# An antibody Fv against a Heyndrickxia minor capsid protein

An aspartate in a loop of the Heyndrickxia minor capsid protein lay where the two chains of a designed antibody Fv met, with both closing around it.

Target sequence: MMPHTVQLQSYSGSSRYGESYADPVTITHVRVVPKSQLKTQLTFGFNAETIDFASMLFIDVSTSKQITDGAEQDLKIVPKEKDKVIFKGKEYVIQSADELLAGDKVHHYECGLNGV

Starting Fv: VH: QVQLQQSDAELVKPGASVKISCKASGYTFTGYYIHWAKQKPEQGLEWIGYIDPDDGSTKYNEKFKGKATLTADKSSSTAYMQLNSLTSEDSAVYFCKRNGARHWGQGTTLTVSS VL: DIQMTQSPASLSVSVGETVTITCRASENVSKFLAWYQQKQGKSPQLLVYAADTLADGVPSRFSGSGSGTQYSLKINSLQSEDFGSYYCQHNRPNSITFGGGTRLEIK

Here is the predicted structure of the unmutated complex.
Amino acid sequence: MMPHTVQLQSYSGSSRYGESYADPVTITHVRVVPKSQLKTQLTFGFNAETIDFASMLFIDVSTSKQITDGAEQDLKIVPKEKDKVIFKGKEYVIQSADELLAGDKVHHYECGLNGV
Amino acid sequence: QVQLQQSDAELVKPGASVKISCKASGYTFTGYYIHWAKQKPEQGLEWIGYIDPDDGSTKYNEKFKGKATLTADKSSSTAYMQLNSLTSEDSAVYFCKRNGARHWGQGTTLTVSS
Amino acid sequence: DIQMTQSPASLSVSVGETVTITCRASENVSKFLAWYQQKQGKSPQLLVYAADTLADGVPSRFSGSGSGTQYSLKINSLQSEDFGSYYCQHNRPNSITFGGGTRLEIK
């Protein structure tokens, strides 16, 4: 069940003007789960006792869609460490981004989020 | 900064083929579809199709199947459109655009004249 | 395929007037709709995306509205630089369709 929508801004580097991010991309059909719910739920072989993030973001390659400037396409953006995530108006940083495979292809991403 | 730089204008004879390029910079090339559009002089825009630069898959407007072939080269971050069996009806400005409303190439003028 | 019916095809108006251009989609496009301005010899320039979101740097006299199959671009208090061609475009997954365009000319 993937009921949530986030904005993702890919980290593009650091300069004398501060951190740089790509233009925001909206990713629909994702799931954001707070740490408290992860401790009571096992998902995708994940050990909740080792979670050191405020929330987890789940992005499914086949179900989630990306929207840029009002145009939807299949998900092709890969979430990575240092990327910015906006959910319900709050900013987060991806502290870890794990690929979970089905065969030799990425099935979904599990991203550890911390507040900024 | 996102940029889409298209190849120079072409003047060609009927029956020839042409390959127009669209070089992308300032973003992850494989993360966004590239669309192509046609605009005849003083007329509206027509969608030709898109290519997924990551896996090379394409979708075409039925009107342009057999006329246009879309390809992409990841190593050079460049998308291409080949137009075959040219006629005067193919004379137009051709645009590439990244998926999303904002980013367009500058256009490539194709003139097909005998 | 989604068809876009844009009206009017042309419009002759004076500076200072208010103009509304409409697009009707053959099926629900769920606000996946953009408006562009195009000057002769130039690429289209984004005015509005997601039906009602004004692009950065676009003057506030431009506004978009609509939902479902019916969409509008409104230009309040026309300026001399607003004359040119206007296009709507849906951008649902897997295809794009443009409206037929509206030429906005000085009266």

All structures and outcomes here were computed, and none was confirmed by experiment. Binder residues carry H: or L: for the heavy or light chain, numbered sequentially along each, and target residues have no prefix.

That aspartate, D69, formed a salt bridge with H:R102 and lay against H:A101 and L:Y49. Further along, E72 faced the light chain, Q73 met H:Y33 and H:N99, and K76 paired with H:D52 and H:D54. Each step modified the parent sequence, meaning the best design so far, and was compared with it.

## The CDR-H1 tyrosines

The H:Y33→H/H:D52→E variant was predicted to bind far worse than the parent sequence. H:Y33 had rested on Q73 and hydrogen-bonded to D74, while H:D52 in CDR-H2 had offset the charge of K76. The variant had no reliable pose, so the effects of the smaller ring and the longer acid could not be traced.

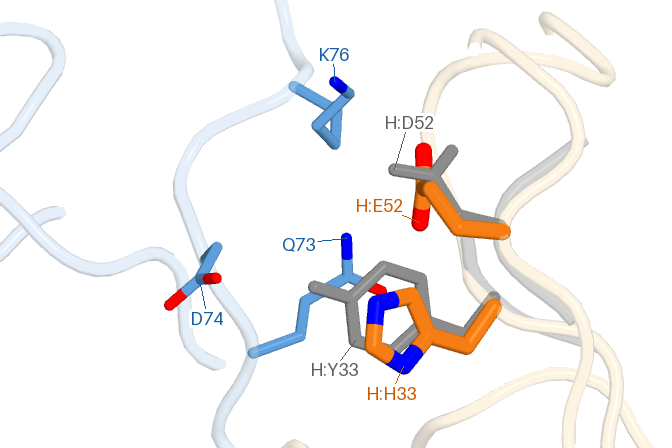
H:Y33→H/H:D52→E laid onto the parent pose near Q73, D74 and K76, with old side chains gray, new ones orange and target residues blue. Throughout, dashed lines are the polar contacts of just the one model drawn; a bond that most other predictions lack is treated as absent in the text.

For H:Y32→A/H:R102→Y, estimated affinity was far lower. The first substitution removed a ring that had covered V25, T68 and I77, and the second removed the positive charge facing D69. Either could have mattered, but the complex was too uncertain to interpret.

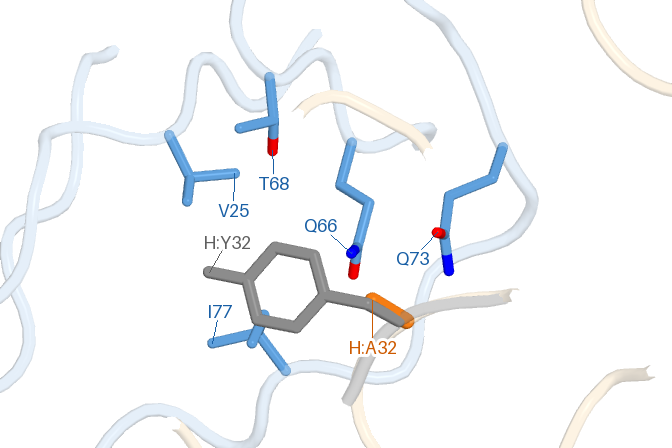
H:Y32→A superimposed on the parent pose beside V25, T68 and I77.

H:Y32→M/L:Y49→F was expected to be strongly detrimental to binding. Flexible methionine replaced the flat ring, and the framework tyrosine against D69 lost its hydroxyl. No dependable placement emerged, and neither change could be blamed alone.

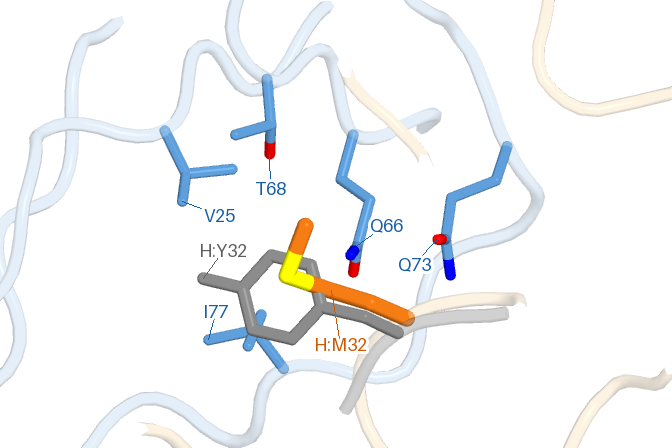
H:Y32→M laid onto the parent pose near V25, T68 and I77.

The binding prediction for H:Y33→K was a large loss. Lysine might in principle have paired with D74, but the Fv could not be positioned with confidence. Losing the ring against Q73, or bringing a positive charge near K76, were plausible causes.

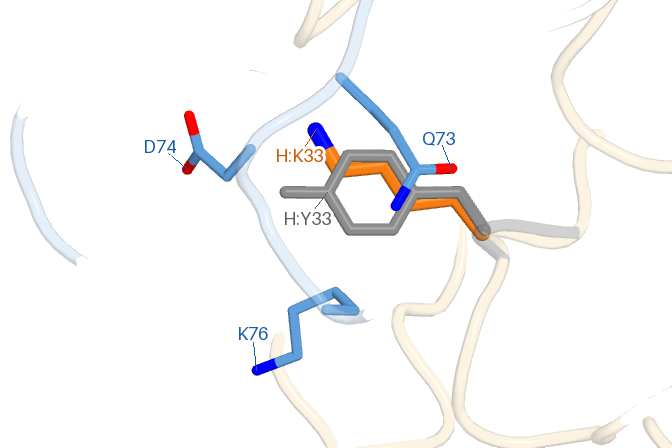
H:Y33→K overlaid on the parent pose with Q73, D74 and K76.

## The light-chain rim and CDR-H1

The next step was L:S30→D in CDR-L1. It greatly helped predicted binding and entered the parent sequence. Neither serine nor aspartate held a steady contact with the target. Elsewhere, L:N91 gained a hydrogen bond to the E72 backbone, and H:N99 lost its bonds to A71 and Q73. These shifts did not explain so large a gain.

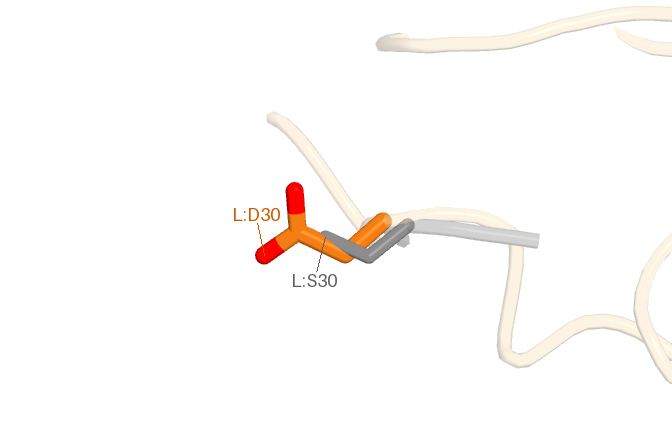
L:S30→D, with no target residue close enough to be drawn.

With H:Y33→N/L:A50→N, modelled association deteriorated sharply. The parent tyrosine now lay against both Q73 and K76, whereas L:A50 in CDR-L2 only grazed G70. The lost ring was the likelier cause, although a double substitution without a trustworthy pose could not establish that.

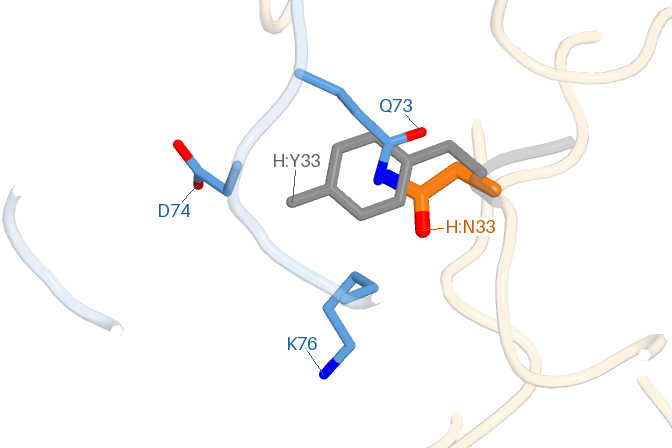
H:Y33→N placed on the parent pose beside Q73, D74 and K76.

The H:Y32→F/L:P93→N variant was predicted to bind better, and both substitutions were kept. Phenylalanine still covered V25, T68 and I77, suggesting that this patch did not need the hydroxyl. In CDR-L3, proline's packing on E72 and Q73 gave way to hydrogen bonds from asparagine to K65 and from its backbone to E72.

L:N91 and L:N94 also bonded backbone to backbone with E72, and H:A101 regained such a bond with D69. Replacing proline frees a backbone NH and relaxes a loop, which may have allowed this pairing, but neither substitution was tested alone.

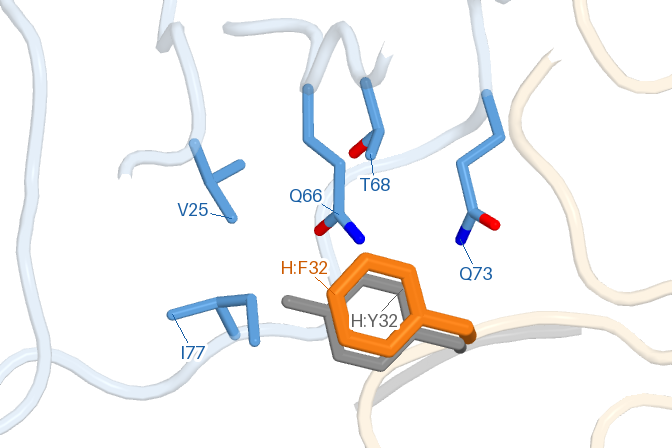
H:Y32→F beside V25, T68 and I77.

## The light chain around E72

The estimated affinity of L:R92→K was close to that of the parent sequence, which was retained. Arginine and lysine alike only brushed E72, so this CDR-L3 side chain appeared to contribute little.

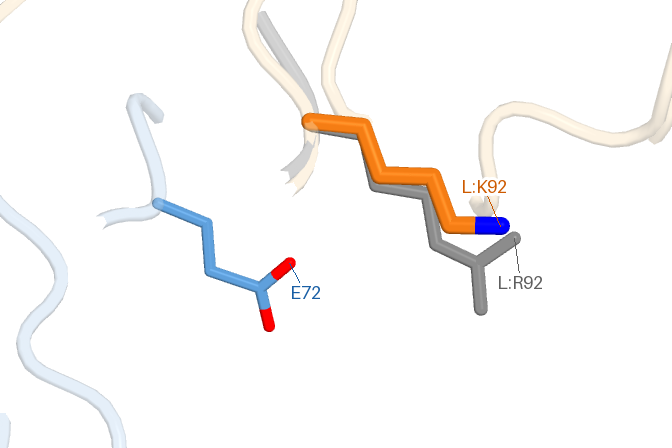
L:R92→K near E72.

L:R92→I was expected to be neutral for binding and was not adopted. Isoleucine made no lasting target contact. The backbones of H:A101, L:N91 and L:N93 lost hydrogen bonds, while the side chains of H:N99 and L:N91 gained others, perhaps in compensation. A positive charge here seemed dispensable despite the nearby acid.

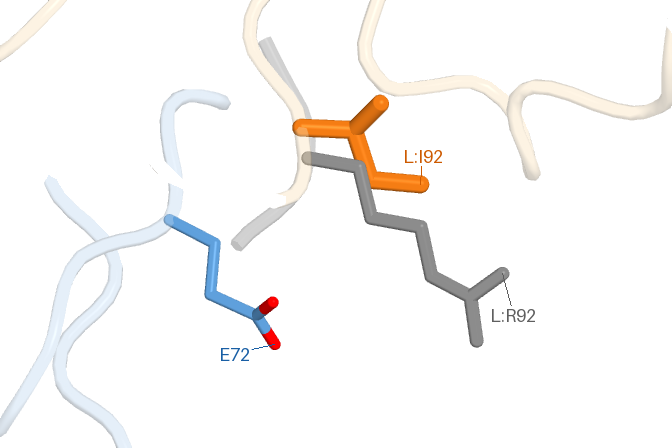
L:R92→I near E72.

For L:F32→L/L:N94→R, the computed result was a large loss of binding. Leucine still touched I67 and E72, and reached G70 as well. Arginine formed a salt bridge with D74 but gave up asparagine's backbone pairing with E72, its packing on Q73 and its hydrogen bond to the D74 backbone. The new charge pair apparently could not offset losing that close fit, the aromatic ring, or both.

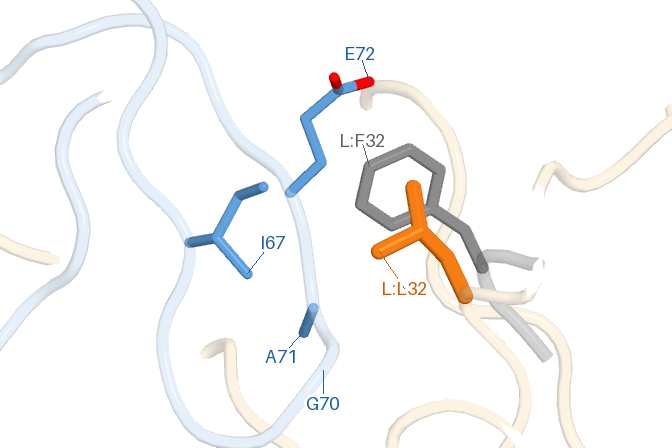
L:F32→L among I67, G70, A71 and E72.

## CDR-H3 and its neighbours at the D69 loop

Next came H:H103→G/L:F32→V, which badly hurt predicted binding. The histidine had only skimmed D69, whereas the phenylalanine had lain against I67 and E72. Valine may have been too short, or glycine may have loosened CDR-H3, but no reliable pose was available to distinguish them.

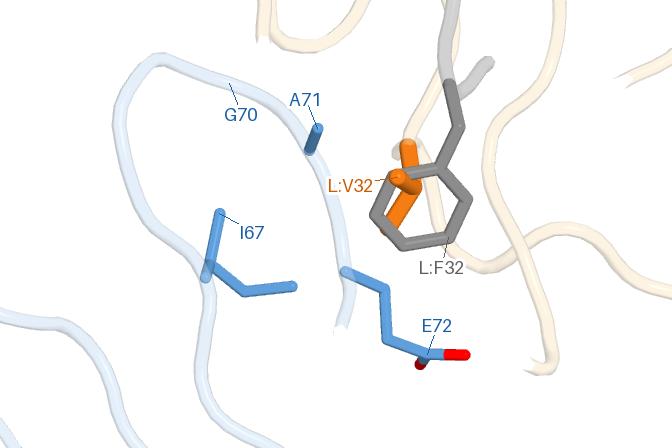
L:F32→V with I67, G70, A71 and E72.

With H:G100→P, modelled association became far weaker. Proline pressed against T68, D69 and A71, which glycine had scarcely reached. However, H:F32 left I77, and H:D54 lost its salt bridge with K76. The rigid ring may have shifted the Fv, so that filling one gap opened others.

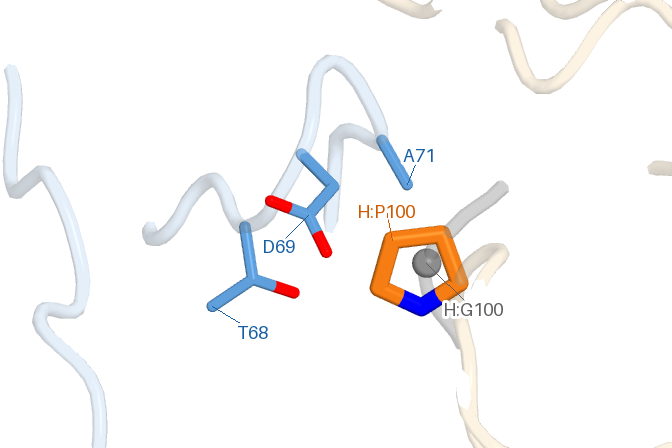
H:G100→P beside T68, D69 and A71.

The H:N99→E/L:R92→T variant was predicted to bind far worse. Glutamate kept asparagine's packing on Q73, and threonine lost the faint contact with E72. The backbone bonds that disappeared were those also lost with the neutral L:R92→I, so they hardly explained the drop. An added negative charge near D69 and E72 was a reasonable suspect, though it was not isolated.

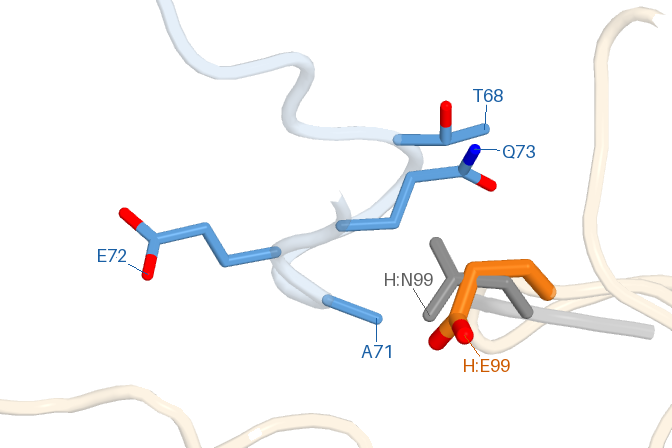
H:N99→E near T68, A71, E72 and Q73.

## CDR-H1 along Q73 and the following loop

The affinity of H:Y33→Q was estimated to be far below that of the parent sequence. Glutamine preserved the backbone hydrogen bond and packing with Q73 but no longer lay against K76, and L:N94 lost its backbone pairing with E72. Tyrosine's broad ring probably spanned Q73 and K76 in a way that smaller or more flexible side chains could not.

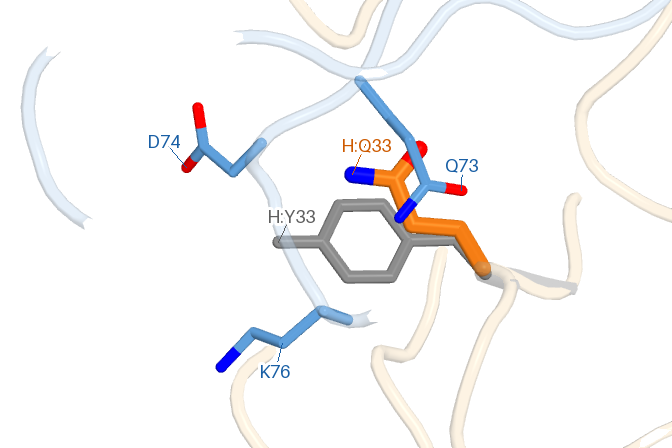
H:Y33→Q with Q73, D74 and K76.

H:G31→Y was expected to benefit binding and was carried forward. Glycine had offered only a backbone hydrogen bond to Q66. Tyrosine kept it, added another from its backbone to Q73, settled against I77 and V78, and hydrogen-bonded to the V78 backbone. H:F32 ceded its contact with I77, but wider coverage of this hydrophobic stretch apparently outweighed that cost.

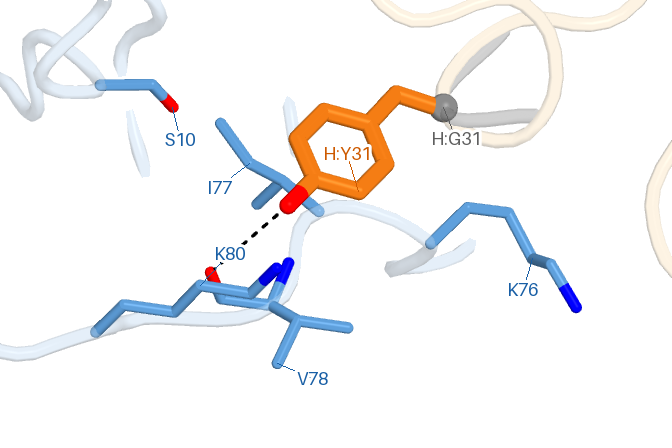
H:G31→Y near S10, K76, I77, V78 and K80.

## The whole interface

The best design combined L:S30→D, H:Y32→F, L:P93→N and H:G31→Y. It had a confidently modelled interface and was predicted to bind far better than the starting Fv.

Final Fv: VH: QVQLQQSDAELVKPGASVKISCKASGYTFTYFYIHWAKQKPEQGLEWIGYIDPDDGSTKYNEKFKGKATLTADKSSSTAYMQLNSLTSEDSAVYFCKRNGARHWGQGTTLTVSS VL: DIQMTQSPASLSVSVGETVTITCRASENVDKFLAWYQQKQGKSPQLLVYAADTLADGVPSRFSGSGSGTQYSLKINSLQSEDFGSYYCQHNRNNSITFGGGTRLEIK

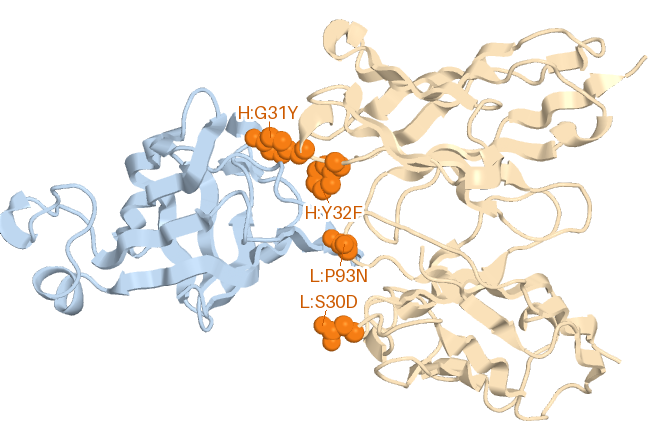
The final complex, with the target pale blue, the binder pale orange and side chains that differ from the start as orange spheres.

The predictions favored an aromatic run in CDR-H1: H:Y31 on I77 and V78, H:F32 on V25 and T68, and H:Y33 across Q73 and K76. The best design also kept complementary charges, with H:D52 and H:D54 at K76 and H:R102 at D69. On the light chain, it placed the rings of L:F32 against I67 and L:Y49 against D69, while L:N91, L:N93 and L:N94 offered their backbones to E72. L:D30 was favored for reasons the contacts did not reveal, and L:R92 tolerated lysine or isoleucine.

The predictions argued most directly against replacing H:Y33 or putting proline at H:G100. Paired substitutions also cautioned against removing the rings of H:F32 or L:F32, placing an acid at H:N99, or trading the hydrogen bonds of L:N94 for a salt bridge.